The target is precorrin-2 dehydrogenase from Rothia.

Target sequence: MLPVNINLEGKDVLVVGGGVVATRRVRTLQEQGALVHVVAPDISEELHQLHAEQKIIWHHRFFEPKDAADKWLVVAHTDSPRVQQQIKDACETHRVWCLVGGQPENSSFWFMAHRVLEDITVAVSAKANPKKAKRLVGEIAGFLSHTS

Starting minibinder: SLDGLSIDEKDSIALSLVAQAKESGNEELYAKVKEIFEDYVDFGEFMTADQAIEEALEVIKEFQ

Co-folded model of the target and the binder:
Amino acid sequence: MLPVNINLEGKDVLVVGGGVVATRRVRTLQEQGALVHVVAPDISEELHQLHAEQKIIWHHRFFEPKDAADKWLVVAHTDSPRVQQQIKDACETHRVWCLVGGQPENSSFWFMAHRVLEDITVAVSAKANPKKAKRLVGEIAGFLSHTS
Amino acid sequence: SLDGLSIDEKDSIALSLVAQAKESGNEELYAKVKEIFEDYVDFGEFMTADQAIEEALEVIKEFQ
């Protein structure tokens, strides 16, 4: 996996799903200035509030393959392996970066454990061991805070 | 298996398990169950709701 910084300001992105993990991802993307679309038949109370505040675009329905078109990336957090595969296939067709929740082997990207220290971002990737990555990020960030 | 449940139903099960562990008065049990679901929320690209619920149920059984 290649570590990168991505600028999502003003870019259309898609989150498929309306549960707690999808909500977490929507918040992260929205805070980065992305134009966040959510496709789900049901969404969390927090997502309802963001929709009411016009901070996201909620599509009150199930996913359709054309939803992947014209999106810079797709984040899929549904409870159906079959639907997750459909989302992945649609993203491959449209050449869209796809995170398939629960399936790192089928994802073309994922989020890194990170900490922002004023003007520094510390990010760690410890493939298949996110707890190790989170711990190491904390240790490195702690070191930098004491030596600055 | 939790097949056939929606993501909202699985989220409700998760919250119920955390509340159950808290109400037990066992601080170690509560800490372990809470950590499982915090990890699920933080690392959802690596962990499914089913895996988190199954892991939490296993921990609860160990404390019985």

All the structures and outcomes here come from computer predictions, with nothing measured at the bench.

The first trial changes the binder's phenylalanine 46 to tyrosine, and our model suggests that recognition of the target is essentially unaffected. Phe46 sits in a loop and rests against the target's Pro104, Trp110 and Pro130. Tyrosine keeps both proline contacts but loses the tryptophan, so an aromatic ring against the prolines may be enough. The starting design remains the current lead.

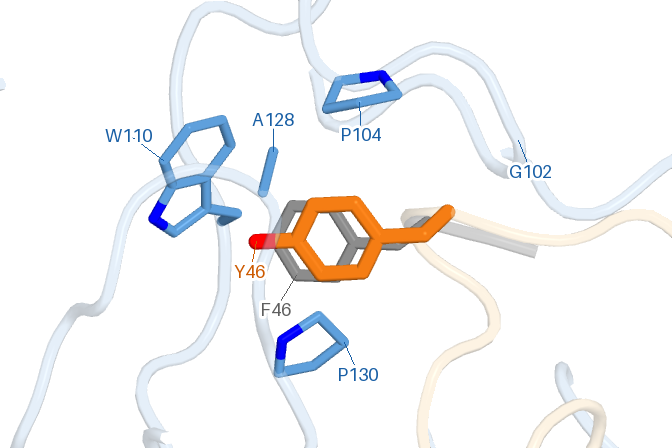
Phenylalanine 46 to tyrosine near the target's Pro104, Trp110 and Pro130, with the old side chain in gray, the new one in orange and target residues in blue. Dashes in these pictures mark polar contacts in a single prediction; some don't hold up in repeat predictions, and the text doesn't count them.

Next is phenylalanine 37 to tyrosine, in the binder's second helix. In complex with the target, this variant is predicted to enhance affinity. Phe37 has no consistent contact with the target, and Tyr37 only grazes the target's Val20, too little to explain the gain. The mutation is carried forward.

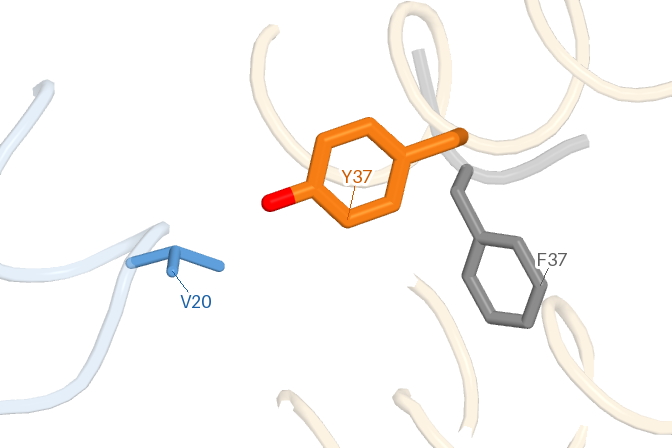
Phenylalanine 37 to tyrosine, shown with the target's Val20.

When glutamate 45 to aspartate is introduced into the current lead, predicted binding improves. This loop residue keeps its salt bridge to the target's Arg25, its packing on Leu99 and its hydrogen bonds to the backbone of Gly102 and Phe111, while giving up contacts with Trp110 and Gln103. Elsewhere, binder Lys10 gains a hydrogen bond to the backbone of target Asp79, binder Phe43 reaches target Lys131, and binder Asp42 loses a backbone hydrogen bond to Arg25.

Aspartate carries the same charge on a side chain one carbon shorter, which may let the loop and its surroundings settle more comfortably. Asp45 joins the current lead.

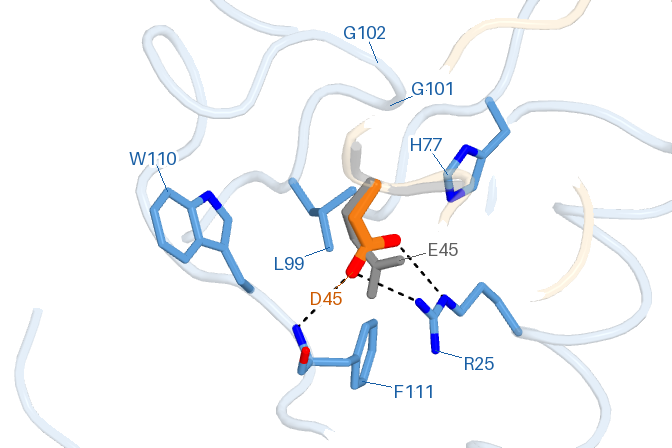
Glutamate 45 to aspartate among the target's Arg25, Leu99, Gly102, Trp110 and Phe111.

Our model suggests that phenylalanine 43 to valine, in the same binder loop, severely hinders recognition. The ring of Phe43 lies against the target's Pro130, Lys131 and Lys134, whereas valine reaches only the proline. Lysines have long hydrocarbon stems that make good packing surfaces, and valine is probably too small to cover them. The binder's Glu35 and Lys10 also lose their links to target Lys131 and Asp79, and a new salt bridge from binder Asp39 to target Lys134 does not make up the difference. Phe43 stays.

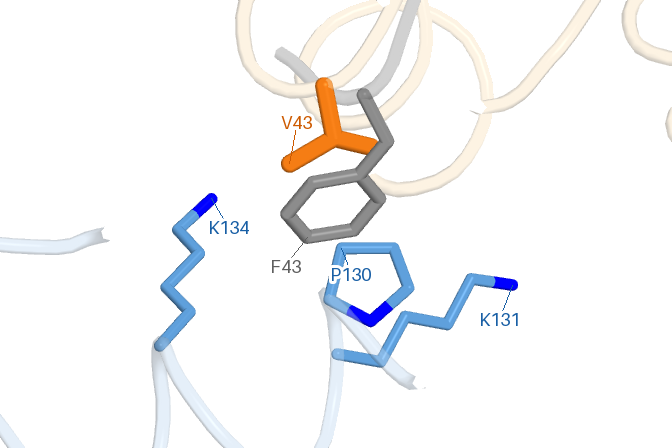
Phenylalanine 43 to valine beside the target's Pro130, Lys131 and Lys134.

The binder's methionine 47 to leucine variant is computed to be affinity-neutral. Either side chain only brushes the target's Gly102, so this loop position seems to have little to gain or lose from the swap. The current lead is unchanged.

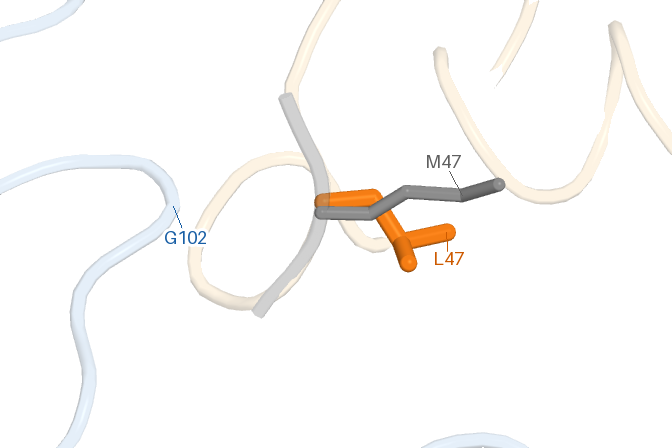
Methionine 47 to leucine, shown with the target's Gly102.

With aspartate 8 to leucine in the binder's first helix, modelled binding improves. Asp8 sits close to the target's Asp42, putting two negative charges side by side. Leucine removes that pairing and packs against the target's Asp42, Ile43 and Ser44. Relief from repulsion and the new packing could both contribute, and this trial cannot separate them. Leu8 is carried forward alongside Tyr37 and Asp45.

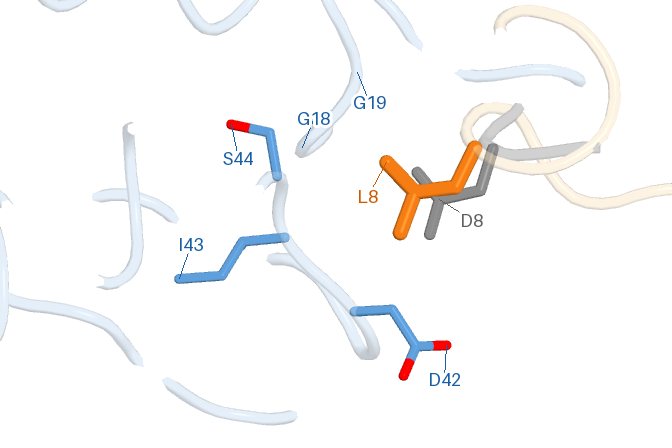
Aspartate 8 to leucine next to the target's Asp42, Ile43 and Ser44.

The binder has an Asp42 of its own, in the second helix. Our model suggests that changing this aspartate 42 to lysine makes little difference to recognition. The aspartate forms salt bridges with the target's Arg24 and Lys134. Lysine loses both and puts a positive charge near Lys134, though the backbone hydrogen bond to Arg24 survives. Binder Asp45 also loses its bond to target Phe111.

The contacts alone would suggest a penalty. One possibility is that these salt bridges contribute little, as is common where water competes for the charges. The current lead keeps Asp42.

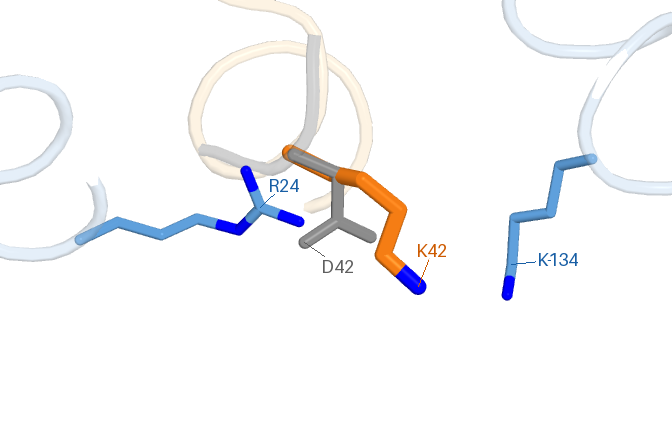
The binder's aspartate 42 to lysine, with the target's Arg24 and Lys134.

One residue earlier in that helix, valine 41 to tryptophan is predicted to reduce affinity. Val41 packs on the target's Val20. Tryptophan keeps that contact and adds the target's Arg24, but binder Asp39 stops packing on target Lys131. The bulky ring may nudge the helix out of its preferred position, costing more than the extra contact brings. Val41 is retained.

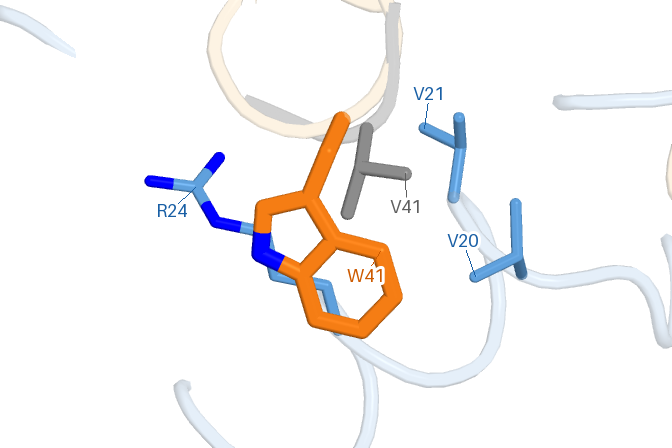
Valine 41 to tryptophan near the target's Val20, Val21 and Arg24.

When leucine 8 to tyrosine goes into the current lead, computed binding declines. Tyrosine still touches the target's Asp42 and Ile43, but it trades Ser44 for Gly18, and nearby binder Lys10 loses its hydrogen bond to target Asp79. Since tyrosine is also uncharged, avoiding repulsion is apparently only part of what this site needs, and leucine's smaller, nonpolar shape probably fits better. Leu8 stays.

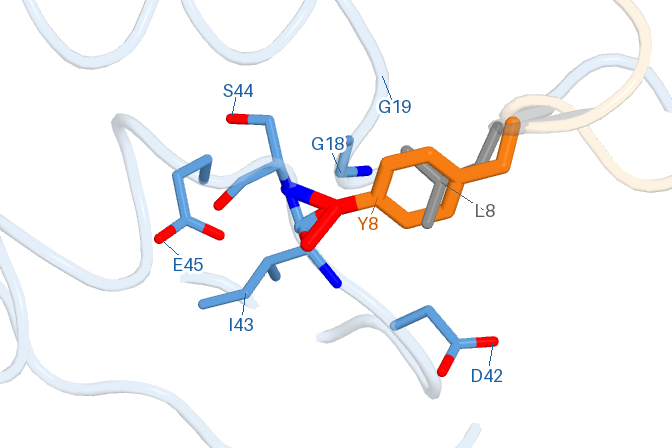
Leucine 8 to tyrosine, with the target's Gly18, Asp42, Ile43 and Ser44.

Our model suggests that the binder's aspartate 42 to asparagine leaves recognition about where it is. The neutral amide replaces the salt bridges to the target's Arg24 and Lys134 with a hydrogen bond to Arg24, and the backbone bond to that arginine persists. Negative, positive and neutral side chains have now fared alike here, which suggests that charge matters little at this position. The mutation is not adopted.

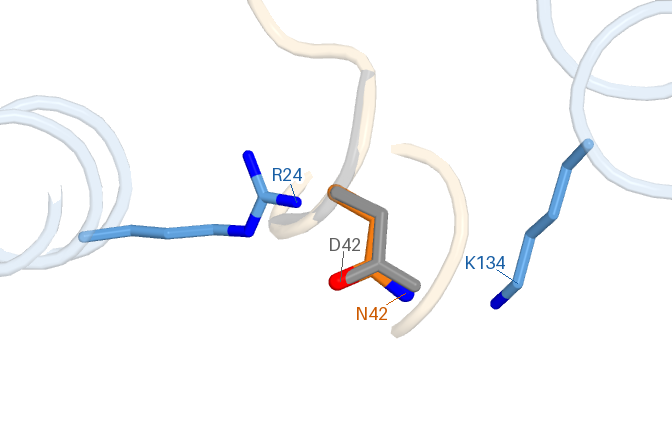
The binder's aspartate 42 to asparagine, with the target's Arg24 and Lys134.

Back in the binder's loop, aspartate 45 to leucine is an affinity-reducing change in the modelled complex. Leucine packs on the target's Leu99, Pro104 and Trp110 and makes backbone hydrogen bonds to Gly102 and Gln103, but it loses the Arg25 salt bridge and the bond to Phe111. Binder Phe46 loses target Trp110, binder Asp42 loses its backbone bond to target Arg24, and binder Lys10 swaps its hydrogen bond to target Asp79 for a salt bridge. Extra nonpolar contact seems a poor substitute for a carboxylate beside Arg25, and Asp45 remains.

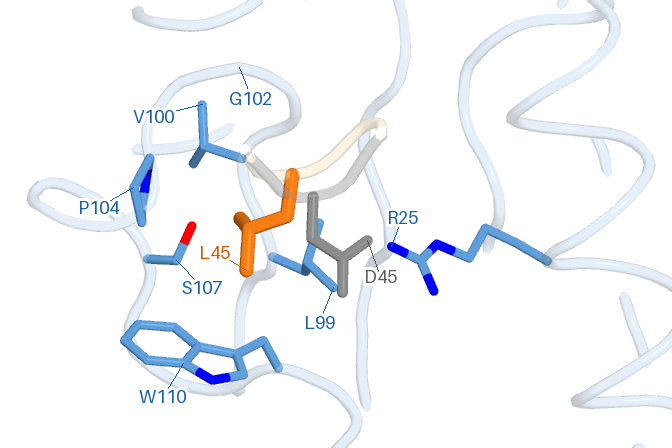
Aspartate 45 to leucine among the target's Arg25, Leu99, Gly102, Pro104 and Trp110.

Methionine 47 to leucine comes up again, now in a binder that carries Leu8, and predicted binding holds steady. As before, both residues make only glancing contact with the target's Gly102, consistent with a peripheral role. The current lead keeps its methionine.

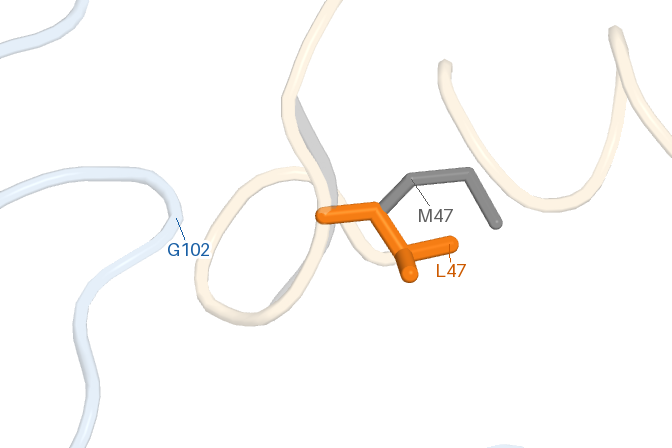
Methionine 47 to leucine in the Leu8 binder, with the target's Gly102.

Our model suggests that the binder's phenylalanine 43 to aspartate hinders recognition. Aspartate still touches the target's Pro130 and forms a salt bridge with Lys134, but it no longer packs along either lysine. Binder Asp42 also loses its backbone bond to target Arg24. Taken with the valine result, this suggests that the patch favors a broad ring over a small side chain, even one with a complementary charge. Phe43 is kept.

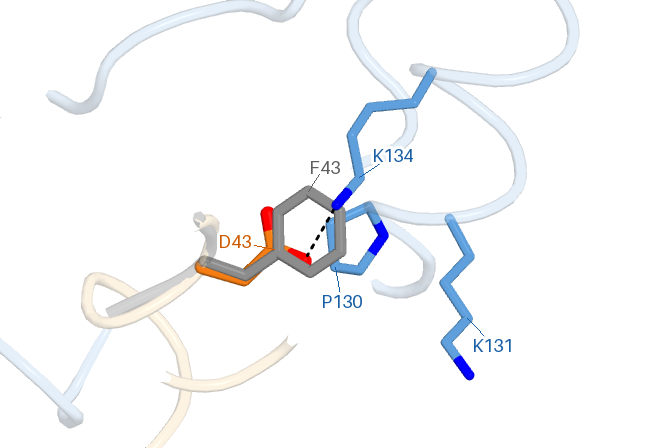
Phenylalanine 43 to aspartate beside the target's Pro130, Lys131 and Lys134.

In the binder's second helix, glutamate 35 to aspartate is predicted to be affinity-neutral. Both acids form a salt bridge with the target's Lys131, whose flexible side chain can presumably accommodate either length. Glu35 stays in the current lead.

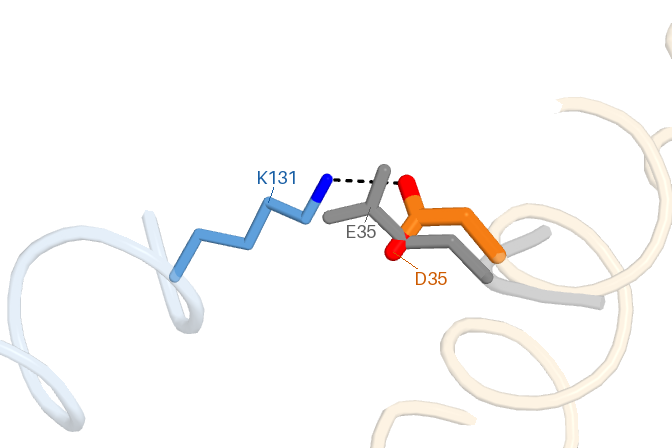
Glutamate 35 to aspartate, shown with the target's Lys131.

When aspartate 45 to glutamate restores the binder's original residue, modelled binding declines. Glutamate keeps the target's Arg25, Leu99 and Gly102 as partners and regains the backbone bond to Gln103. However, it loses the bond to Phe111, and binder Lys10 loses its bond to target Asp79. This agrees with the earlier comparison of the two acids: with charge held constant, the shorter one appears to fit better. Asp45 is retained.

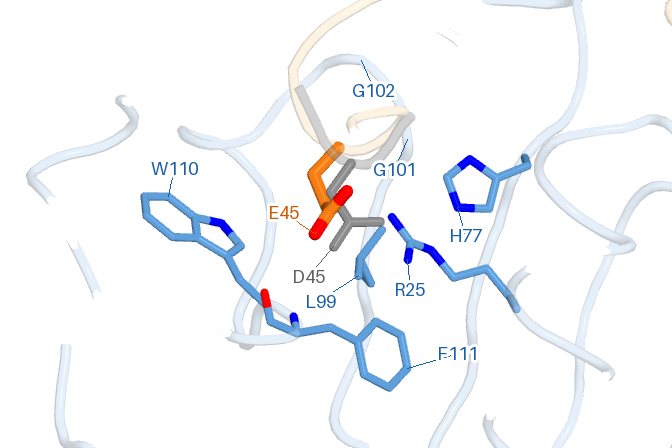
Aspartate 45 to glutamate among the target's Arg25, Leu99, Gly102 and Phe111.

Our model suggests that aspartate 45 to asparagine also weakens recognition. Asparagine is nearly the same size but uncharged, so the salt bridge to the target's Arg25 becomes a hydrogen bond. It keeps Leu99 and Gly102, adds Gln103 and loses Phe111, while the binder's Lys10 and Asp42 lose their hydrogen bonds to target Asp79 and Arg24. Glutamate has the charge and asparagine has the length, but this position seems to need both. The current lead keeps Asp45.

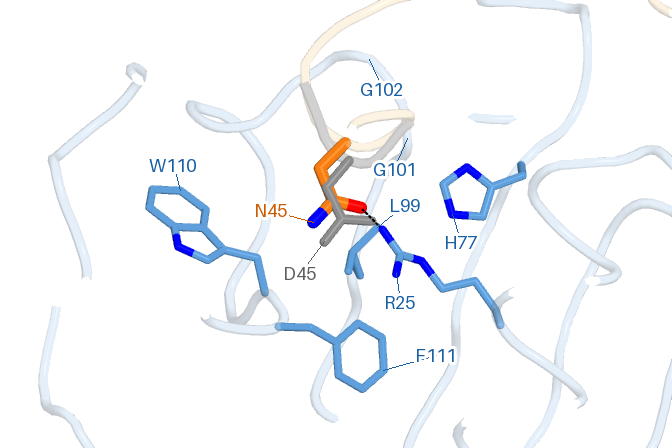
Aspartate 45 to asparagine among the target's Arg25, Leu99, Gly102 and Phe111.

The tyrosine 40 to lysine variant, in the binder's second helix, is predicted to reduce affinity sharply. Tyr40 packs on the target's Val20 and Val21, while lysine makes no lasting contact at all. The binder shifts on the target, and its Lys10 and Asp45 lose their bonds to target Asp79 and Phe111. A flexible, charged side chain is a poor match for two valines, and the movement suggests that the ring helps anchor the whole binder. Tyr40 stays.

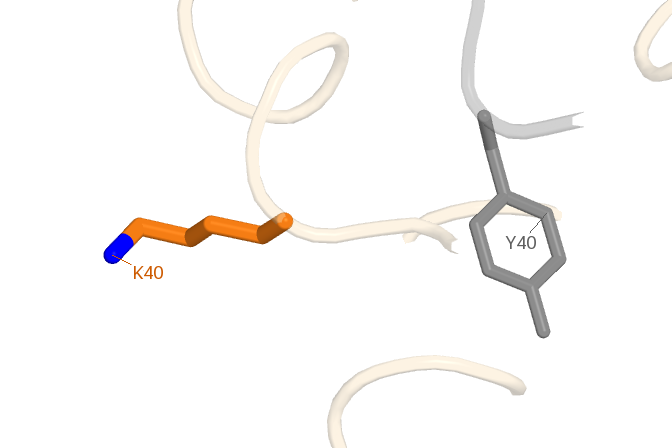
Tyrosine 40 to lysine, with the old binder overlaid on the new pose and no target residue close enough to draw.

When isoleucine 7 to serine is introduced into the binder's first helix, computed binding declines. Ile7 packs against the target's Gly19 and Asp79. Serine makes a hydrogen bond to the backbone of Asp79 but gives up that packing, and the polar bond apparently does not replace the space filled by the larger side chain. Ile7 is kept.

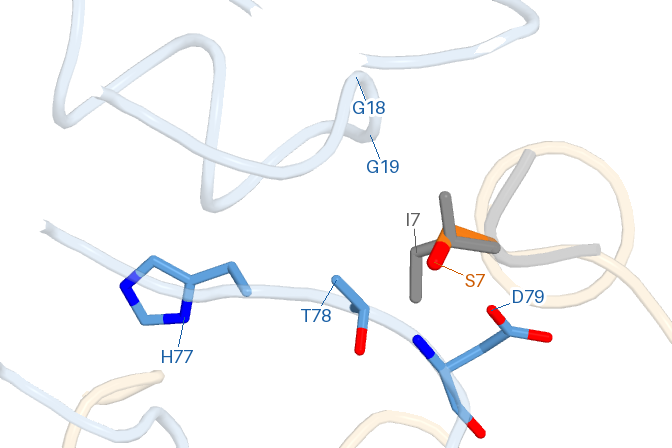
Isoleucine 7 to serine near the target's Gly18, Gly19 and Asp79.

The best design overall carries three mutations: aspartate 8 to leucine, phenylalanine 37 to tyrosine and glutamate 45 to aspartate. It is predicted to bind far better than the starting design, with a confidently modelled interface.

Final minibinder: SLDGLSILEKDSIALSLVAQAKESGNEELYAKVKEIYEDYVDFGDFMTADQAIEEALEVIKEFQ

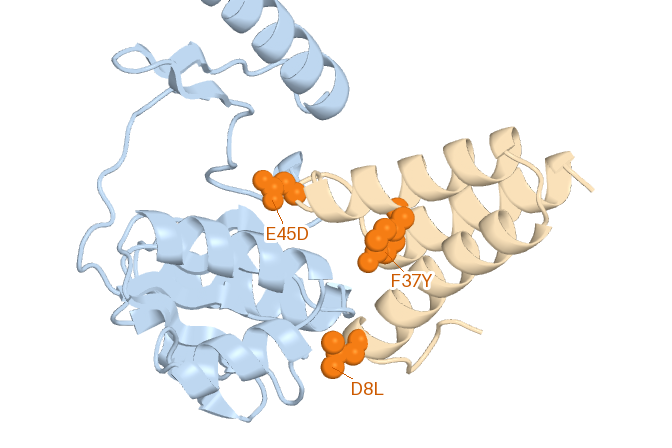
The final complex, with the target in pale blue, the binder in pale orange and the side chains that differ from the start as orange spheres.

For this target, the predictions favor two aromatic anchors: binder Tyr40 on target Val20 and Val21, and binder Phe43 across target Pro130, Lys131 and Lys134. They also favor a short acid at binder position 45, paired with target Arg25. Medium-sized nonpolar residues do best at binder positions 7 and 8, with isoleucine against target Gly19 and Asp79, and leucine against target Asp42, Ile43 and Ser44. Compact valine suits position 41, and tyrosine is preferred at 37 for reasons the contacts leave unclear.

Binder positions 35, 42, 46 and 47 tolerate the substitutions tried, though only 42 is tested with a change of charge. The predictions argue against an acid facing the target's Asp42, bulky rings at binder positions 8 and 41, serine at 7, a longer or uncharged residue at 45 and, above all, giving up either aromatic anchor.